The binder covers a largely hydrophobic face of its target, where helices and their flanking loops expose aromatic and aliphatic side chains among a few charged ones. The target is a Retrotransposon Copia-like N-terminal domain-containing protein from Mesangiospermae, possibly just one domain of it, and the binder is a 93-residue minibinder. All structures and outcomes here are a structural model's predictions, plausible but unverified by measurement.

Target sequence: MANMQDHEDSSRNVSLVDQNMEDSLHLQNSDHPGMILVTNSLTGLNYLTWSRAMRIALGAKMKLGFIDGRCAKPTSSDPNFDRWIKVDCMVTSWILNSIAKEIVDAFLYSSCAFDLW

Starting binder: QLRNLSREDREAAGAFFLSTLRPLLAMGEELEEPAGPPEDGPQTLRLIVDPDDDDGDGTATVEFRSANYRYERRIPLRELRRRFRRRRAAAAQ

Predicted complex (target, then binder):
């Protein structure tokens, strides 16, 4: 059988390139802006439960650096600039999708209004 | 409450609320750490828009409260509208 579907290689041997940055910029093929990361949507009464679940989900995706600043926005001349923007938009979409629909429906949603600051 | 606002003001308030969630998430460990008596009392997260200050100056406030902790971010509506309009104008370029 010449079928070599299975890779015996180990994820133990990770790249020596900036591992924190590369892990933060990596997206799985299944990652998309419409994903639902948490089952309990944010309401006015469940912030701590929601926040904990969201941080766990983002941690599992290696994206906490976009929340806590460890993966800072690079300069526009950095080769990783476009990748960073894409991942930041993805994290933003995941957060937005986790907010209860009745809260979101009260706003006129705008795709380009996230970073007012 | 939000339905009493103009369309532009609702969009701006929504952007303000969303922009505040990321800092709140970053503070999560600080908000969850119990010390001594349980600190997991009743909690609320609210967006409060006050368009009718006595002087006609409204504010938007995102407030998190728990039994032992309070987080607040406040902005005058005049400033919020200015920032939102500038951001939209820049995006239209």
């Amino acid at each position: 059988m010449a079928n070599m579907q299975d890779h015996e290689d180990s994820s133990r041997n990770v790249s020596l390139v900036d591992q924190n940055m590369e892990d933060s910029l990596h997206l799985q093929n299944s990652d998309h802006p419409g994903m639902i990361l948490v089952t309990n949507s944010l309401t006015g009464l469940n912030y701590l439960t929601w926040s904990r679940a969201m941080r766990i989900a983002l941690g599992a995706k290696m994206k906490l650096g976009f929340i806590d600043g460890r993966c800072a926005k690079p300069t526009s001349s950095d080769p990783n600039f476009d990748r960073w923007i894409k991942v930041d938009c993805m994290v933003t979409s995941w957060i937005l999708n986790s907010i209860a629909k009745e809260i979101v429906d009260a706003f006129l949603y705008s795709s380009c209004a996230f970073d007012l600051w | 409450q939000l339905r009493n606002l103009s369309r532009e003001d609702r969009e701006a308030a929504g952007a303000f609320f969303l922009s505040t969630l990321r800092p709140l998430l970053a503070m999560g460990e600080e908000l969850e750490e119990p010390a001594g008596p349980p600190e997991d009392g009743p909690q609320t997260l609210r967006l409060i828009v006050d368009p009718d200050d006595d002087d006609g100056d409204g504010t938007a406030t995102v407030e998190f409260r728990s039994a032992n902790y309070r987080y607040e971010r406040r902005i005058p509506l005049r400033e919020l509208r200015r920032r939102f309009r500038r951001r939209r104008a820049a995006a239209a370029q």

Edits always refer to the binder. Each mutant is built on and compared with the incumbent, the best design so far, and its edits carry forward only if it takes over.

## Mutant 1

The binder receives G14A, A15E and Q43A, and predicted binding is about unchanged. In helix 1, A14 rests against target F107, which glycine only grazed, while E15 lets go of target A113. Loop residue A43 keeps target L48 but loses its backbone hydrogen bond partner there and the contact with target N46. Gains and losses may offset each other.

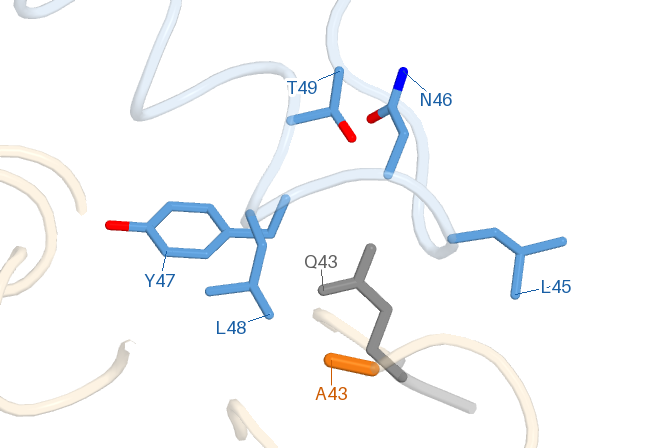
Q43A near target N46 and L48, with the old side chain gray, the new one orange and target residues blue. Each close-up shows one of several predicted models, with close polar atoms joined by dashes; only those that persist from model to model count as bonds in the text.

## Mutant 2

Against the incumbent, F17I, R22W and F64W lose heavily on predicted affinity. The model finds no reliable placement. In the incumbent, F17 lies against target L42, I99 and F107, and strand residue F64 against target Y47 and L48. R22 forms a salt bridge with target D88 and hydrogen bonds to target T92 and the F66 backbone, a network tryptophan is unlikely to reproduce.

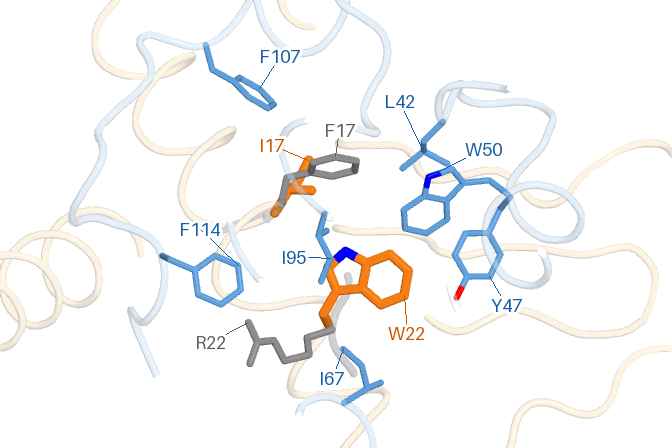
R22W and F17I overlaid on the incumbent's pose, near target L42, I67, I95 and F107.

## Mutant 3

Following L21R and F84R, the complex shows severely impaired binding in the model, with no trustworthy pose. Helix 1's L21 sat among target L42, I95 and I99, and helix 3's F84 on target L116. Both edits put charge against hydrocarbon, which is probably costly.

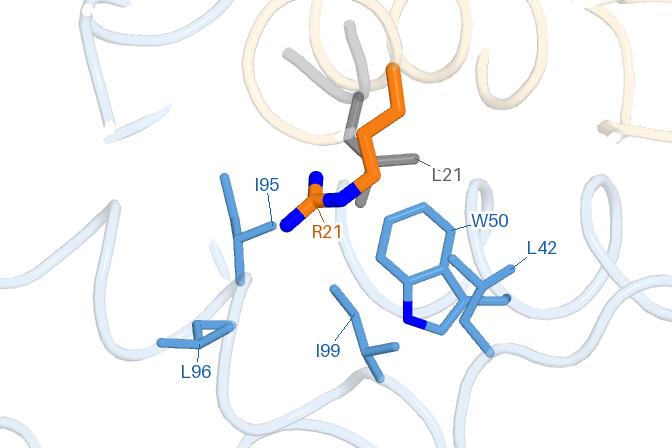
L21R overlaid on the incumbent's pose, near target L42, I95 and I99.

## Mutant 4

F17W, A26G and E32L render the binder far less sticky in prediction. Its position becomes uncertain. Tryptophan may crowd F17's site, glycine removes the methyl touching target I67 and can loosen helix 1, and leucine cannot keep helix 2's salt bridge to target R55. Their shares cannot be separated.

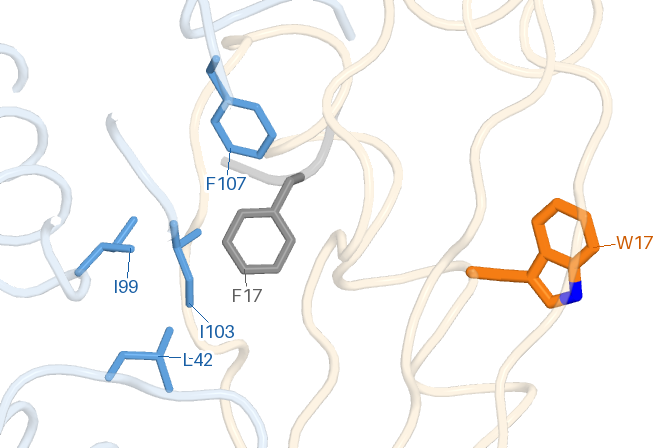
F17W overlaid on the incumbent's pose, near target L42, I99 and F107.

## Mutant 5

L2M with Q43W, assessed against the target: a large loss in predicted affinity. No dependable complex emerges. L2, in the N-terminal loop, touched target A106 and F107. Methionine is a mild replacement, so suspicion leans toward the bulky tryptophan, where glutamine fitted against target N46 and L48.

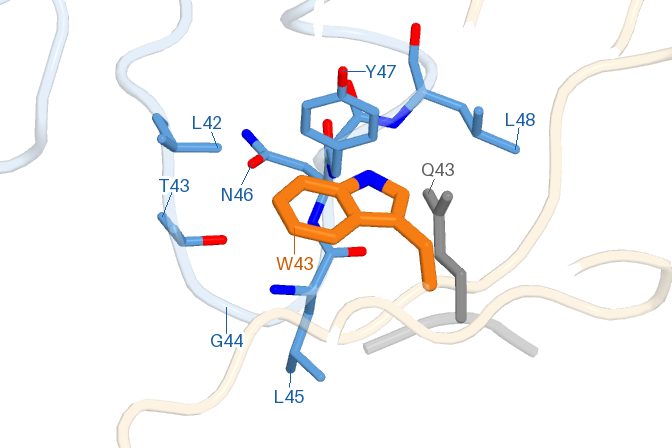
Q43W overlaid on the incumbent's pose, beside target N46, Y47 and L48.

## Mutant 6

The edits are D40A and P42D, and the predicted outcome is an improvement. Neither loop position holds a steady target contact before or after, so contacts do not explain the gain. Replacing proline may let the loop leading to Q43 settle differently. Both edits enter the incumbent.

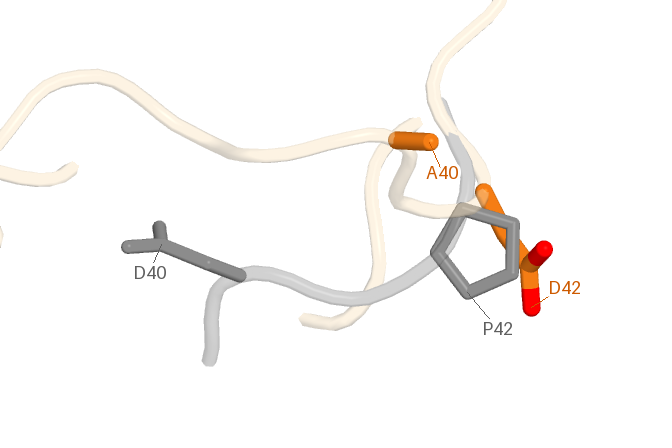
D40A and P42D, with the old binder overlaid on the new pose and no target residue close enough to draw.

## Mutant 7

Against the incumbent, A15F, R22Y and L24W lose by a wide margin on computed affinity. The docking is unresolved. A15 only brushed target L108, while L24 leaned on target Y47 and hydrogen bonded to it through the binder backbone. Three aromatics may overfill helix 1's interface, and tyrosine lacks the charge to pair with target D88.

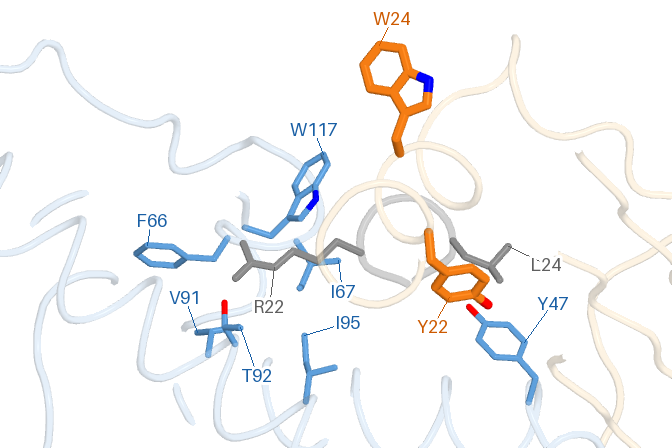
R22Y and L24W overlaid on the incumbent's pose, near target Y47, F66, I67 and T92.

## Mutant 8

Following P37D and I75A, modelled binding is essentially unchanged. Loop residue P37 only skimmed target R52, and aspartate gains no lasting contact. Position 75, in strand 3, stays clear of the target either way. Little interface is at stake, which may explain the tie.

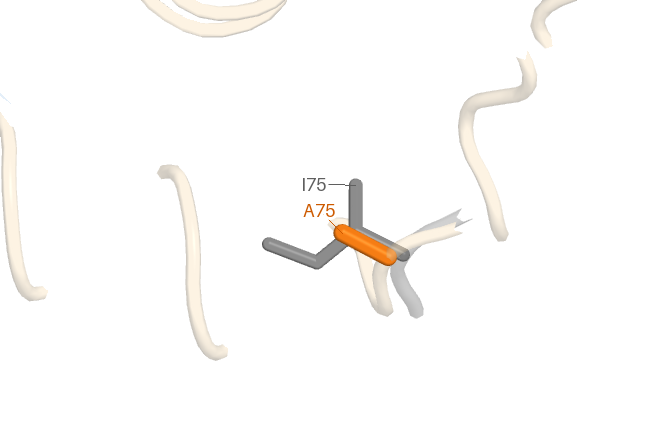
I75A, with no target residue close enough to draw.

## Mutant 9

R22A, Q43W and L47Y leave the binder much less sticky, by prediction. No convincing pose remains. Alanine strips away R22's polar network, and tyrosine adds bulk where strand 1's L47 met target F107. Q43, which in this incumbent hydrogen bonds to the backbone of both target Y47 and L48, may again be poorly replaced by tryptophan.

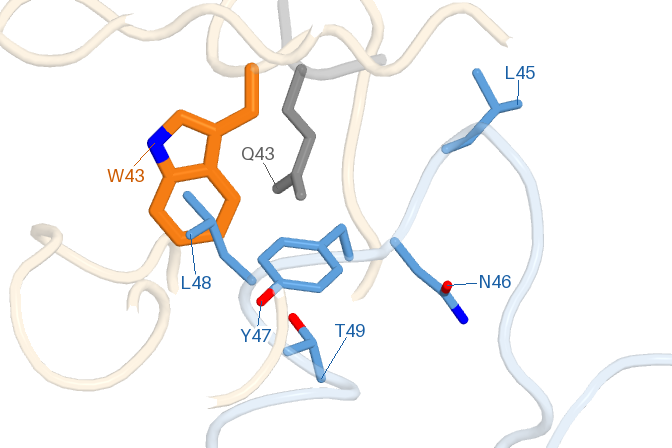
Q43W overlaid on the incumbent's pose, along target L45 to T49.

## Mutant 10

L24I, P37A and T44I together: a steep drop in expected affinity. The model cannot place this binder with confidence. P37 had little contact, and strand 1's T44 merely grazed target G44 and L45. Beta-branched isoleucine might disturb helix 1 where L24 meets target Y47, but contacts offer little explanation for so large a loss.

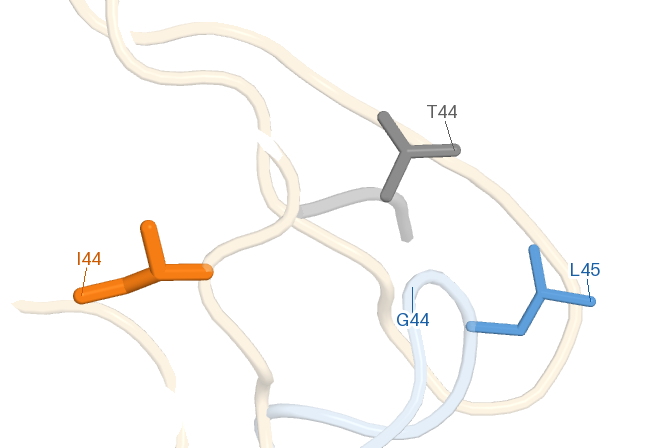
T44I overlaid on the incumbent's pose, beside target G44 and L45.

## Mutant 11

The binder takes P23M and S66T, and predicted binding improves. Position 23 makes no stable target contact as either residue, and T66 in strand 2 gains only a light touch on target L48. Nearby, binder L21 picks up target Y47 and binder R22 reaches target I95. Removing a proline may regularize helix 1, and threonine suits strands. Both edits carry forward.

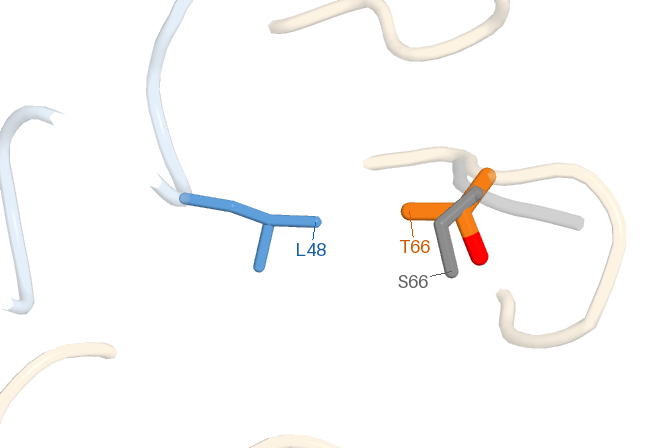
S66T beside target L48.

## Mutant 12

Against the incumbent, P34R, E39D and Y71F win on predicted affinity. Position 34 in helix 2 and position 71 in strand 3 remain off the interface, and loop residue D39 just reaches target T49. Binder A35 now meets target L48, and the backbone of binder P38 hydrogen bonds to target T49, though R22 leaves target I95. The gain may come from reseating helix 2 and its loop. This mutant becomes the incumbent.

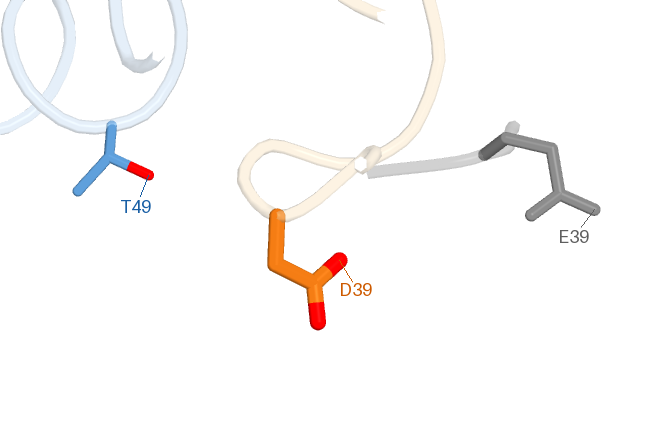
E39D near target T49, with the old binder overlaid on the new pose.

## Mutant 13

Following F17M, Q43R and F84Y, predicted binding is badly impaired. M17 keeps target F107 but loses L42, and Y84 keeps target L116 but loses F114. R43 retains only target L48, without glutamine's hydrogen bonds. The binder's N-terminal region also releases target F107 and L108, so several footholds appear to weaken at once.

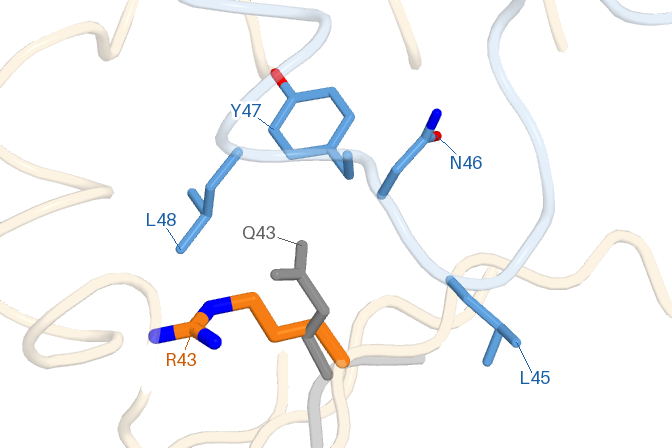
Q43R beside target L45, N46, Y47 and L48.

## Mutant 14

L45W and L80M make the binder less sticky in the model. In strand 1, W45 keeps the backbone pairing with target G44 and adds target T43 and I103, but gives up target Y47. In helix 3, M80 loses target W117, and binder F84 slips off target L116. The larger ring's added contacts apparently fail to compensate.

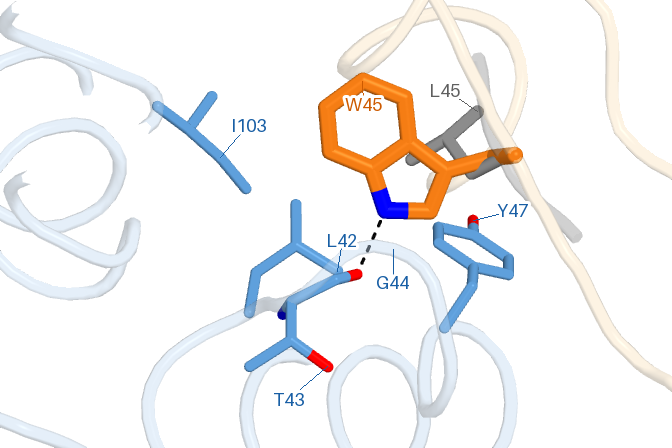
L45W among target L42, T43, G44, Y47 and I103.

## Mutant 15

L21I with Q43A: a loss in predicted affinity. Leucine reached target L42, Y47, W50 and I99, whereas isoleucine keeps only W50. A43 loses its hydrogen bonds, and binder P38 leaves target L48 and T49. Q43A was part of a tie earlier, which points toward shape at position 21, though the binder has since changed.

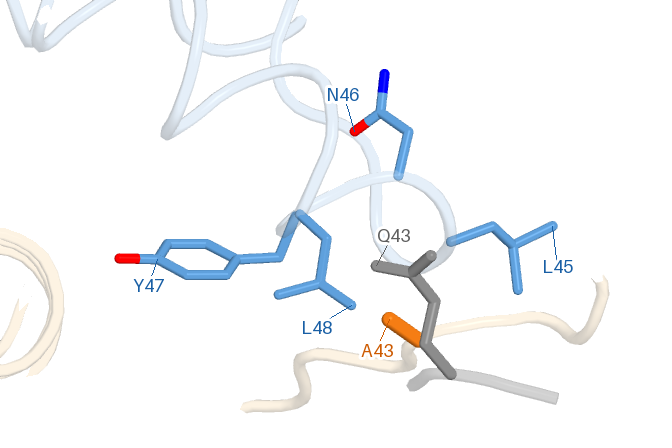
Q43A beside target L45, N46, Y47 and L48.

## Mutant 16

The edits are E11K and L21M, and predicted binding declines. Helix 1's position 11 stays on target L108 despite the charge reversal. M21 holds target L42 and Y47 but loses W50 and I99, suggesting that an unbranched chain fills this site less well than leucine.

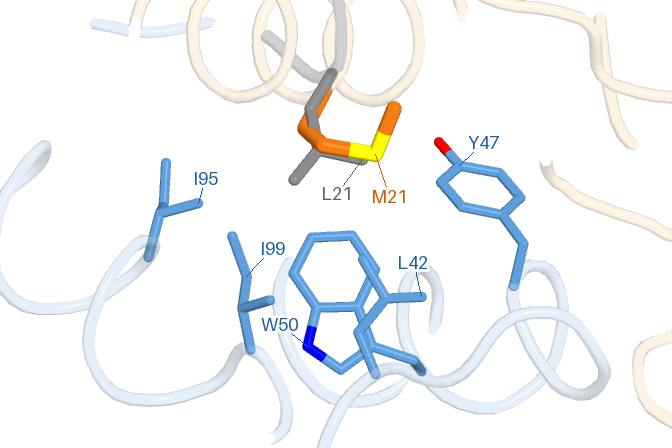
L21M among target L42, Y47, W50 and I99.

## Mutant 17

Against the incumbent, L45V and R83M lose badly on modelled affinity. V45 preserves the backbone pairing with target G44 and gains a backbone hydrogen bond to target W117, but seems too short to reach target L42 and Y47. In helix 3, M83 abandons target W117, and the binder's N-terminal region again comes off target L108.

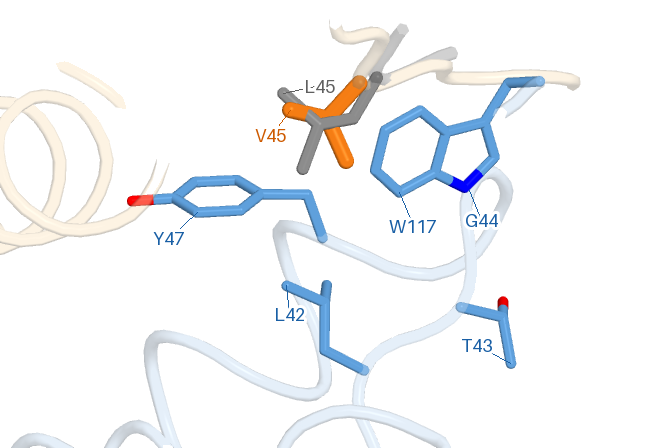
L45V near target L42, G44, Y47 and W117.

## Mutant 18

Following R7Q and E11L, the complex shows about the same predicted binding. Q7 drops target L108, while L11 maintains that contact. The start of helix 1 seems tolerant, and the tie holds even though binder E32 loses its salt bridge to target R55.

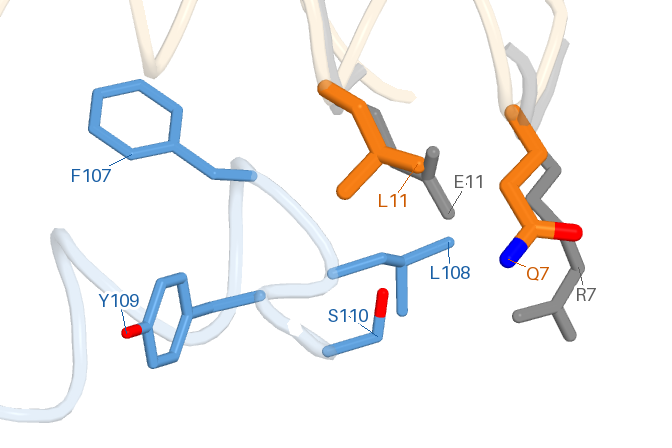
E11L and R7Q near target F107, L108 and Y109.

## Mutant 19

E11L and E32A render the binder no more or less sticky in prediction. L11 only grazes target L108, and A32 forfeits salt bridges to target R52 and R55. Those ion pairs may be worth little, or be offset by a new hydrogen bond from binder L25's backbone to target R55.

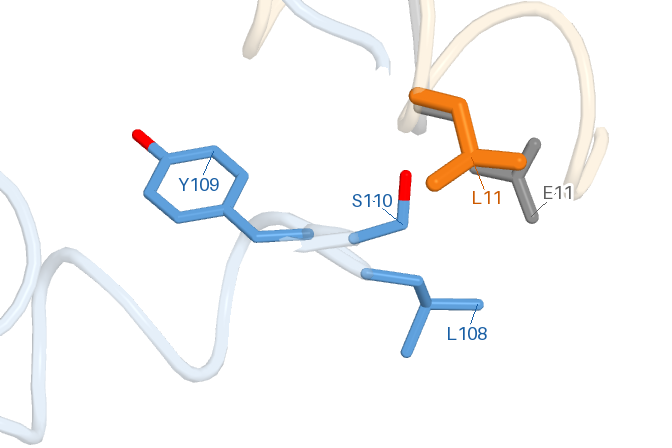
E11L near target L108, Y109 and S110.

## What this target wants

The best design is mutant 12, carrying D40A, P42D, P23M, S66T, P34R, E39D and Y71F. It is predicted to bind far better than the start, with a confidently modelled interface.

Final binder: QLRNLSREDREAAGAFFLSTLRMLLAMGEELEERAGPPDAGDQTLRLIVDPDDDDGDGTATVEFRTANYRFERRIPLRELRRRFRRRRAAAAQ

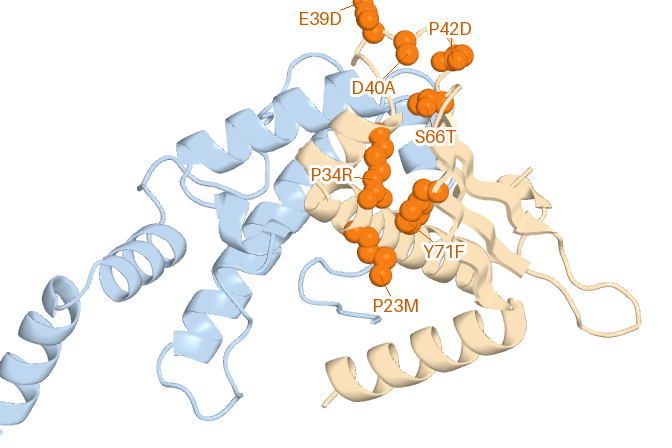
The final complex, with the target pale blue, the binder pale orange and side chains that differ from the start as orange spheres.

The predictions favor a hydrophobic face on binder helix 1: F17 against target L42 and F107, L18 against target I95 and L96, and L21 and L25 around target W50. Every mutant replacing F17, L21, R22 or L24 fares worse, though none changes these alone. Arginine suits position 22, where it can engage target D88, T92 and the F66 backbone.

They also favor glutamine at binder position 43 for hydrogen bonds to the target backbone, and leucine at 45 to span target L42 and Y47. Binder L80, R83 and F84 cover the target's hydrophobic tail, from F114 to W117. Positions 7, 11 and 32 look more forgiving.

The predictions disfavor charge on the hydrophobic face, added bulk at close-fitting sites, and even similar-sized substitutes for L21. All three gains come from edits with little or no direct target contact, and each set removes a proline. That suggests keeping the contact residues and tuning the backbone that presents them, although both mutants replacing P37 show that removing a proline is no guarantee.